The target, a SnoaL-like domain-containing protein from the Terrabacteria group: MSNNQLYKNILEETYLATAQGRIEDFKSHLAADVSWTEVAGFPYAGTYIGPDAVIENVHARLGSEWTNYSATPVDYAFSGNRVMVYGYYKGTYNLTQKSFQADFGHIYDFNAENRITHFIQIVDSALVEKAMR

The starting minibinder, 94 residues long: MEKLKAAMAKFAAAAEAGASEEELNKIAKEIEEEVKKEFPNIVIKIKARYEERRGENHVKVKLYVNGKLKKVFLVPPELVKRLMEYILKFLEKQ

The two are predicted to dock like this:
């Protein structure tokens, strides 16, 4: 299996685990010192260091605040240990019952143990924030 | 059930009024006590704190159910009333 196919398989597993609320399965793919950046302007904006901080500030909040929140990958582009993913989010904000769909870009870096060391999110945050009003 | 809803309304009003974290967590304890009366098999803990996001104040609410962290919210103060209503419905389904 090529490194590109291995990275793609890992990322597909992380998107599925997140959609299914399987937090420990998701965490197993993160490096202990992962740097996880949610884009400025996004409701969860910030850079979180380490798997527990990522879960507390991103995934636990997504699972609490949204119903059927998902990230669906569409395309993958590879360069060495870096993967860029294009896809879209969907979700319904629990407190307003409003739904959204927004395109995203995700950037992942992998280490030699095939763990994610860096994540950067790009998304049109206006669509997400509109659902929260 | 009236006392529980009153405690939740008190929490929301305090958050909207900018009450201290100490006051929010005192009211959270009142909610916890009332939940035990209304839902005898459920023990909750509510931890609240303020957190700023992009220059705007938010209330971070962690809800523990029977010792496990179940929900994490970060909402502006004006949504805390809806959050309390959501939490009540969540507890009714447990």
């Amino acid at each position: 299996m090529s490194n590109n196919q291995l990275y793609k398989n890992i990322l597909e597993e992380t998107y599925l685990a997140t959609a299914q609320g399987r937090i420990e399965d998701f965490k197993s793919h993160l490096a202990a010192d992962v740097s996880w950046t949610e884009v400025a302007g996004f409701p969860y904006a910030g850079t979180y260091i380490g798997p527990d901080a990522v879960i507390e500030n991103v995934h636990a909040r997504l699972g609490s605040e949204w119903t059927n929140y998902s990230a669906t990958p569409v395309d993958y582009a590879f360069s060495g240990n870096r993967v860029m993913v294009y896809g879209y989010y969907k979700g319904t904000y629990n407190l307003t019952q409003k739904s959204f769909q927004a395109d995203f870009g995700h950037i992942y870096d992998f280490n030699a143990e095939n763990r994610i060391t860096h994540f950067i999110q790009i998304v049109d945050s206006a669509l997400v924030e509109k659902a929260m009003r | 059930m009236e006392k529980l809803k009153a405690a939740m309304a008190k929490f929301a009003a305090a958050a909207e009024a900018g009450a201290s974290e100490e006051e929010l967590n005192k009211i959270a304890k009142e909610i916890e006590e009332e939940v035990k009366k209304e839902f005898p098999n459920i023990v909750i803990k509510i931890k609240a704190r303020y957190e700023e996001r992009r220059g705007e104040n938010h209330v971070k609410v962690k809800l523990y159910v029977n010792g496990k962290l179940k929900k994490v919210f970060l909402v502006p103060p004006e949504l805390v009333k809806r959050l309390m209503e959501y939490i009540l419905k969540f507890l009714e389904k447990q």

The site on the target comprised a loop from Gly41 to Tyr44, a helical stretch from Glu56 to Glu65, a patch around Tyr93 and Leu95, and Glu129, Met132 and Arg133 near the chain's end. Every structure and outcome here was computed, and none was measured at the bench. Each mutant was compared with the parent sequence, the best design up to that point. Mutated residues always belong to the binder, and their contact partners to the target.

The first mutant combined p.Arg54Asp, p.Val72Lys and p.Leu79Val. Arg54 had touched Gly41 and formed a salt bridge with Glu129, Val72 had rested against Ala60 and Arg61, and Leu79 had grazed the Leu95 patch. It ranked far lower, with no reliable placement on the target. Charge repulsion at Glu129 or Arg61 may have contributed.

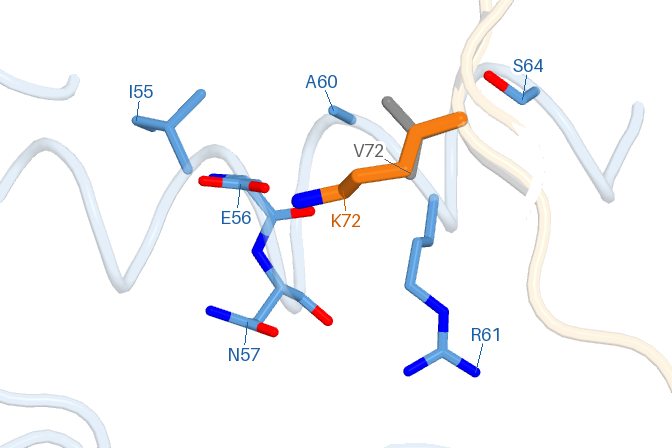
Binder p.Val72Lys is overlaid on the parent pose near target Ala60, Arg61 and Ser64, with the old side chain gray, the new one orange and target residues blue. In every panel, a dashed line is a polar contact in that particular model; some don't hold up in repeat predictions, and the text doesn't count them.

Next, p.Arg54Asp came with p.Val75Thr and p.Leu83Lys, replacing Glu129's partner and two residues that had brushed Leu95. Computed binding went down sharply, and no dependable complex emerged. An acid facing Glu129 and added polarity beside Leu95 were both plausible causes.

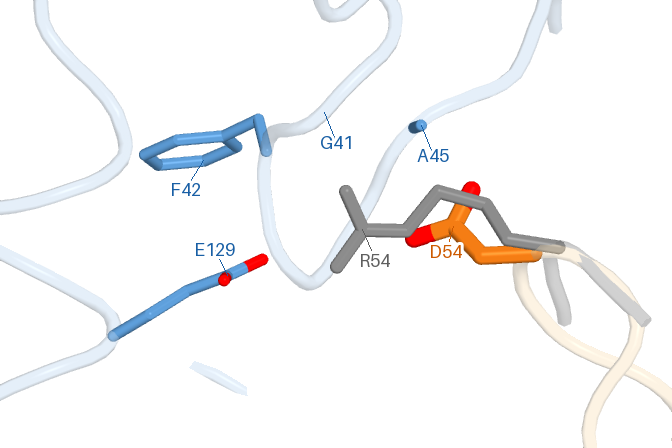
Binder p.Arg54Asp is overlaid on the parent pose near target Gly41 and Glu129.

Another mutant carried p.Phe73Ile, p.Leu79Glu and p.Arg82Lys. Phe73 had lain against Ser64 and Glu65, Leu79 had skimmed Leu95, and Arg82 had hydrogen-bonded to Leu95's backbone. The predicted loss was large. The docking became uncertain, leaving no contacts to explain it.

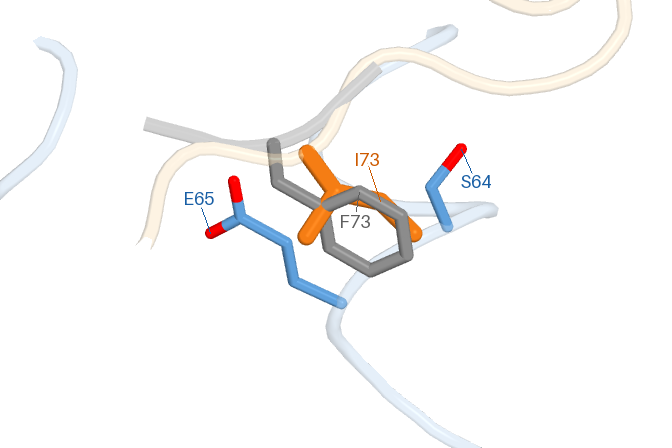
Binder p.Phe73Ile is shown with target Ser64 and Glu65.

The single mutation p.Arg53Gln altered a loop residue that had hydrogen-bonded to Tyr48 and the Ala45 backbone while sitting near Arg61. Predicted affinity was higher, and this became the parent sequence. Gln53 packed against Pro43 and hydrogen-bonded to Arg61 and the Pro43 and Ala45 backbones. A neutral amide probably turned a repulsion between positive charges into a favorable contact.

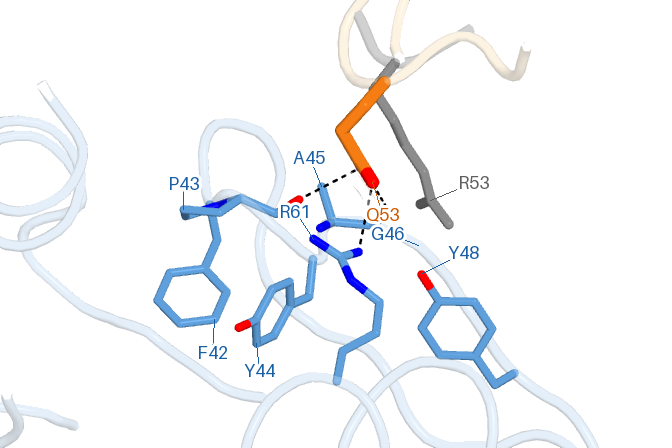
Binder p.Arg53Gln is shown with target Pro43, Ala45, Tyr48 and Arg61.

On that background came p.Lys71Thr, p.Leu83Asp and p.Tyr86Asn. Lys71 had touched Ser64, while the helix residues Leu83 and Tyr86 had covered Leu95, with Tyr86 also bonding to Asn94. Predicted binding was much weaker, and the binder had no settled position. Small polar residues may have covered the hydrophobic Leu95 poorly.

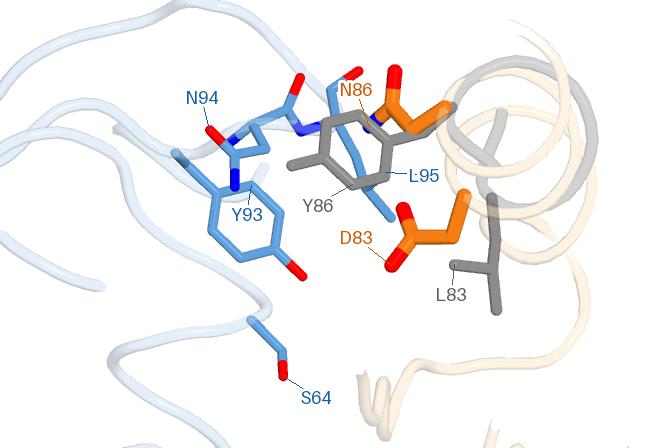
Binder p.Tyr86Asn and p.Leu83Asp are overlaid on the parent pose near target Asn94 and Leu95.

The mutations p.Gln53Val, p.Val72Met and p.Leu74Val each replaced a partner of target Arg61. This mutant ranked much lower. Val53 lacked the glutamine's hydrogen bonds and Met72 lost the packing against Ala60 and Arg61, although Val74 kept its predecessor's contacts. The binder strand's backbone bonds to Ser64 and Glu65 survived, suggesting that they were not sufficient alone.

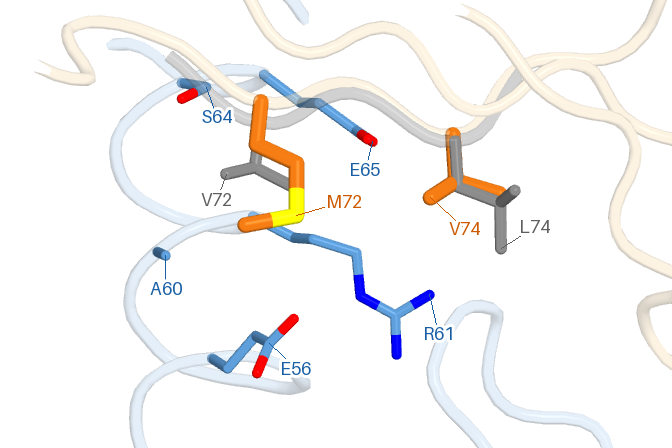
Binder p.Val72Met and p.Leu74Val are shown with target Ala60, Arg61, Ser64 and Glu65.

Then p.Lys71Leu, p.Val72Phe and p.Arg82Asn changed residues that had met Ser64, the Ala60–Arg61 surface and Leu95, respectively. Computed binding went down. Asn82 held on to Leu95, but Leu71 only brushed Ser64 and Phe72 no longer packed against Ala60. The ring may have been too bulky there, though it was not tested alone.

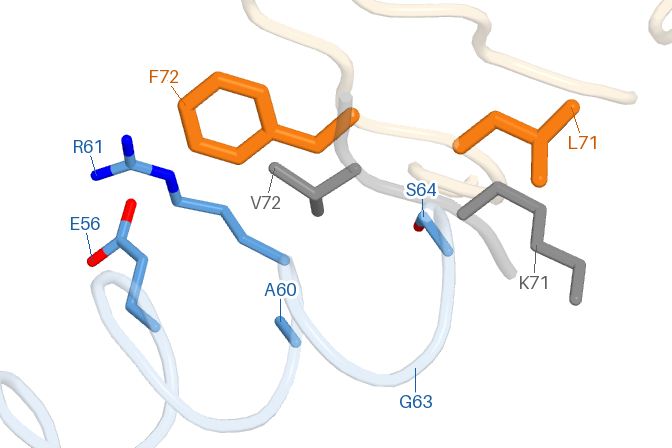
Binder p.Val72Phe and p.Lys71Leu are shown with target Ala60, Arg61 and Ser64.

A further mutant joined p.Glu2Ser, p.Arg54Phe and p.Lys71Leu. Glu2 had made no lasting contact, Arg54 had engaged Gly41, Phe42 and Glu129, and Lys71 had touched Ser64. Predicted affinity was about the same, so the parent sequence stayed. Phe54 still met Gly41 and Leu71 met Ser64. The Glu129 salt bridge was apparently dispensable, or was offset by new contacts such as binder Phe73 against Leu95.

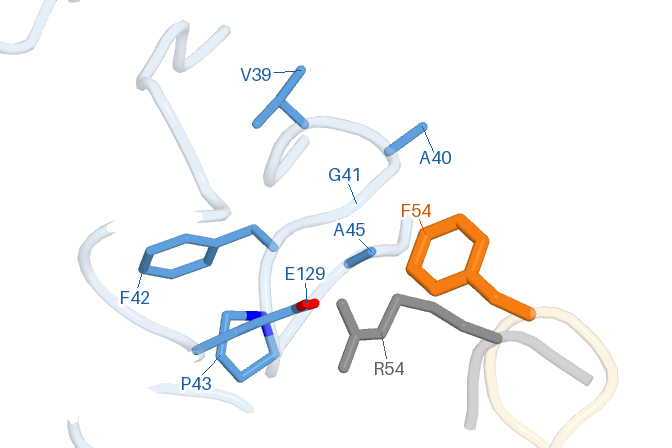
Binder p.Arg54Phe is shown with target Gly41, Phe42 and Glu129.

Alone, p.Arg82Asn shortened a residue that had packed against Leu95 and bonded to its backbone. Computed binding was essentially unchanged, and the mutant was set aside. Asn82 made both contacts, so the positive charge seemed unnecessary.

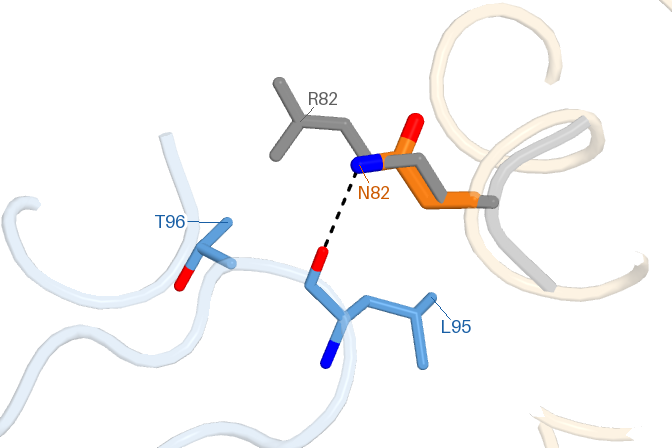
Binder p.Arg82Asn is shown with target Leu95 and Thr96.

Together, p.Gln53Lys, p.Phe73His and p.Arg82Ser altered partners of Arg61, Ser64 and Leu95, respectively. A large predicted loss followed, without a trustworthy arrangement of the chains. Lysine may have revived the repulsion with Arg61, but the other mutations could also have mattered.

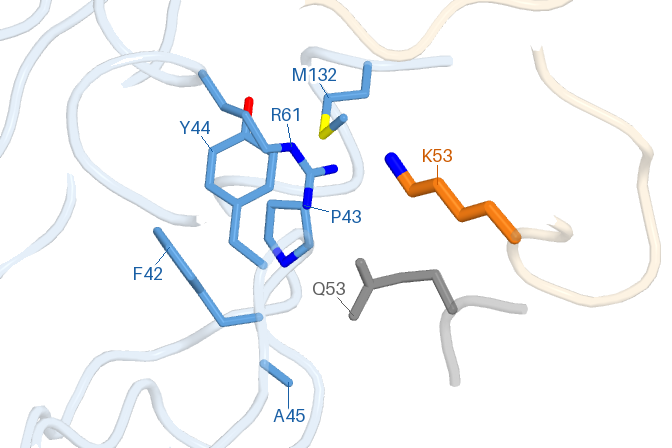
Binder p.Gln53Lys is shown with target Pro43, Ala45 and Arg61.

The next set was p.Gln53Met, p.Lys62Ser and p.Lys71Arg. Gln53 had bonded to the Pro43 loop and Arg61, Lys62 had paired with target Glu56, and Lys71 had touched Ser64. Predicted affinity was far lower, and the binder could not be placed with confidence. Removing both the amide and the salt bridge was a possible cause.

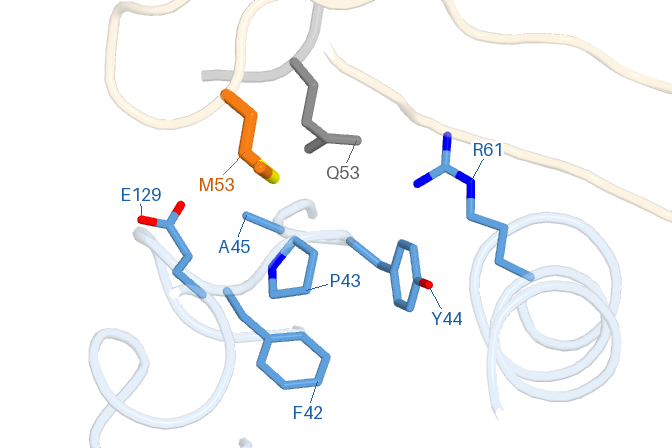
Binder p.Gln53Met is shown with target Pro43, Ala45 and Arg61.

With p.Leu74Ile, an isomer replaced a strand residue that had leaned on Arg61 and made a backbone hydrogen bond to Glu65. The mutant ranked lower. Both contacts persisted, but binder Gln53, Arg54 and Leu83 lost packing against Pro43, Phe42 and Leu95, respectively. Branching nearer the backbone perhaps shifted how the binder sat.

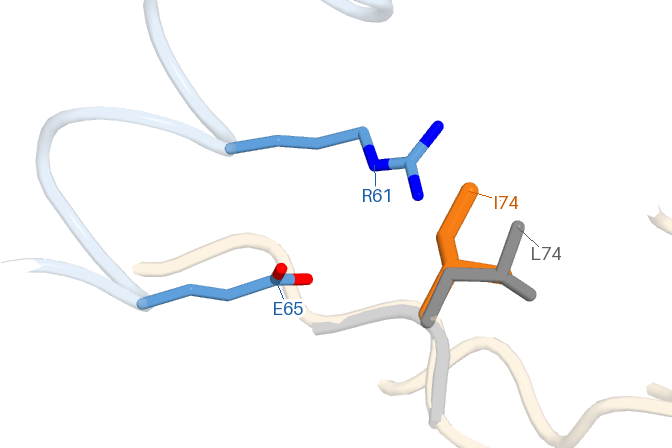
Binder p.Leu74Ile is shown with target Arg61 and Glu65.

Next door, p.Phe73Ser removed a ring that had rested on Ser64. Predicted binding was far weaker, and no convincing complex formed. Since this was the only mutation, the large hydrophobic side chain probably supported the interface or the binder's own fold.

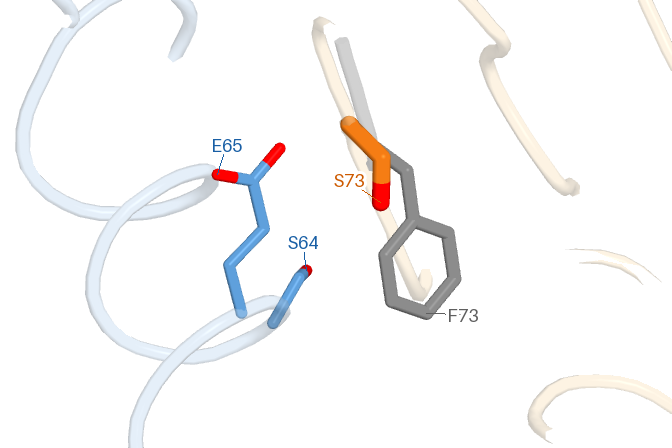
Binder p.Phe73Ser is shown with target Ser64 and Glu65.

The mutation p.Lys62Gln neutralized the salt-bridge partner of target Glu56. The result was a predicted loss. Gln62 scarcely reached the glutamate, suggesting that the charge pair had been useful.

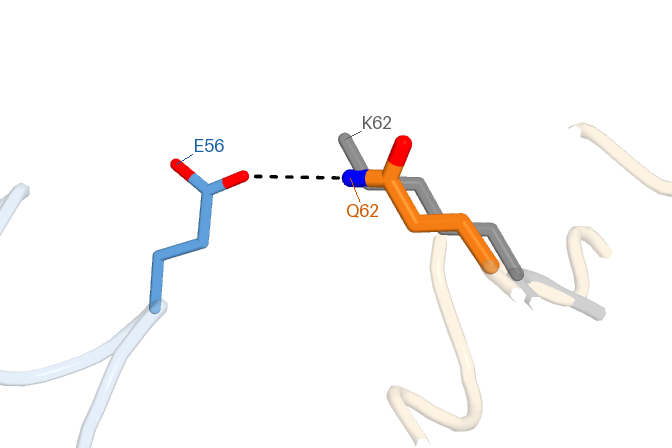
Binder p.Lys62Gln is shown with target Glu56.

Another mutant brought together p.Lys71Leu, p.Pro76Trp and p.Arg82Asn. Lys71 had touched Ser64 and Arg82 had held Leu95, whereas the loop residue Pro76 had no steady partner. Computed binding went up, and all three entered the parent sequence. Leu71 and Asn82 kept the old contacts, Trp76 lay against Glu129, Met132 and Arg133, and the binder's own Glu56 gained a salt bridge to target Arg133. The broad indole plausibly buried additional surface, but it was not tested alone, so the predicted gain belonged to the set.

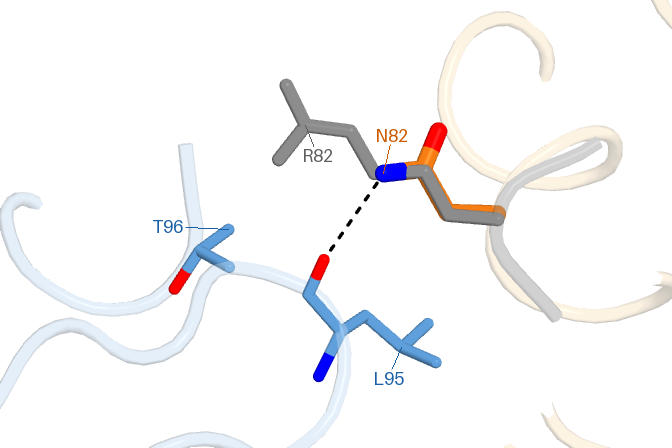
Binder p.Arg82Asn is shown beside target Leu95 and Thr96.

Consecutive strand positions then received p.Val72Lys, p.Phe73Glu and p.Leu74Arg. The old residues had together covered Ala60, Arg61, Ser64, Glu65 and Leu95. This mutant ranked far lower and had no well-defined docking. Burying charges in place of hydrophobic side chains was probably costly, especially positive ones near Arg61.

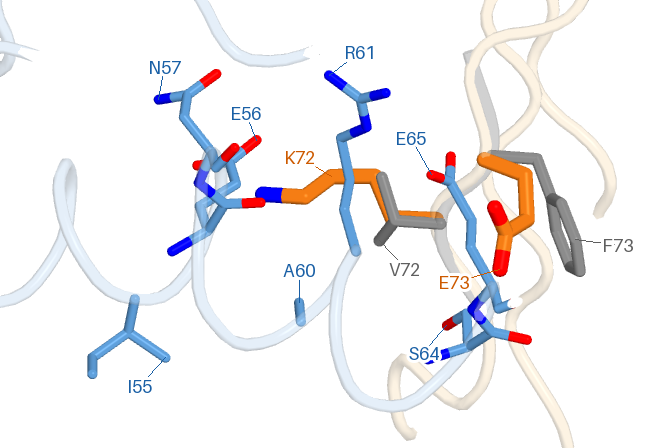
Binder p.Phe73Glu and p.Val72Lys are overlaid on the parent pose near target Ala60, Arg61, Ser64 and Glu65.

The mutations p.Leu74Phe, p.Glu78Asp and p.Leu79Pro came as a group. Leu74 had contacted Arg61 and Glu65, Glu78 had paired with Arg133, and Leu79 had only grazed the Leu95 patch. Predicted binding was much stronger, and all three were kept. Phe74 retained the leucine's contacts and also reached Pro43, Tyr44 and Asn57. Asp78 added packing to the Arg133 salt bridge, and Pro79 settled against Leu95. Fuller packing likely helped, though the individual contributions could not be separated.

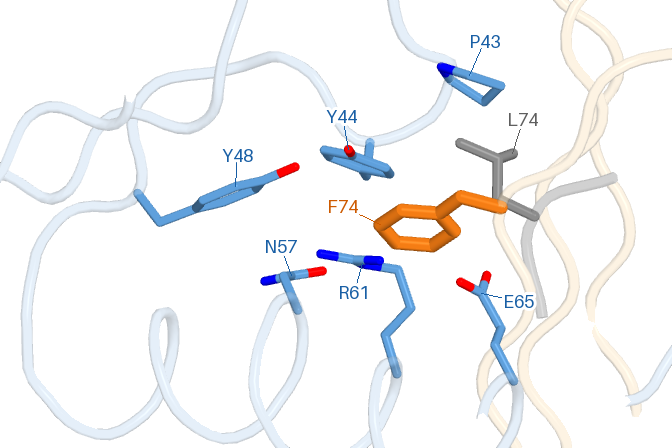
Binder p.Leu74Phe is shown with target Pro43, Tyr44, Asn57 and Arg61.

That mutant was the best design overall, ranking far higher than the start, with a confidently predicted interface: MEKLKAAMAKFAAAAEAGASEEELNKIAKEIEEEVKKEFPNIVIKIKARYEEQRGENHVKVKLYVNGKLKLVFFVWPDPVKNLMEYILKFLEKQ

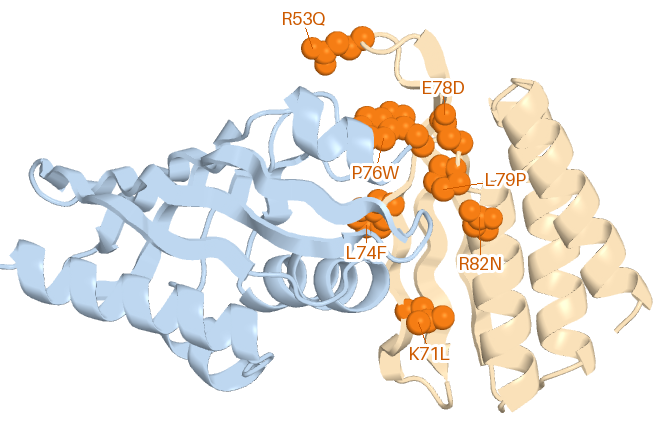
The final complex shows the target in pale blue and the binder in pale orange, with side chains that differ from the start as orange spheres.

Against this target, the predictions favored a hydrophobic binder strand with backbone hydrogen bonds to target Ser64 and Glu65. It carried a compact valine at 72, a phenylalanine at 73 and, in the best design, another at 74 reaching target Pro43 and Tyr44. Around this core, they favored a positive Lys62 opposite target Glu56. The highest-ranked combination also placed a large aromatic at 76 against target Met132, acids at binder positions 56 and 78 beside target Arg133, and Pro79, Leu83 and Tyr86 over target Leu95. Binder position 82 accepted either arginine or asparagine. At 53, neutral glutamine was preferred to arginine, although it was not among the final design's main contacts.

The predictions disfavored serine at 73, isoleucine at 74 and glutamine at 62, each tested alone. With less certainty, since the evidence came from combined mutations, they also argued against charges at 72 to 74, an acid at 54 facing target Glu129, and charged residues in the hydrophobic cover over target Leu95.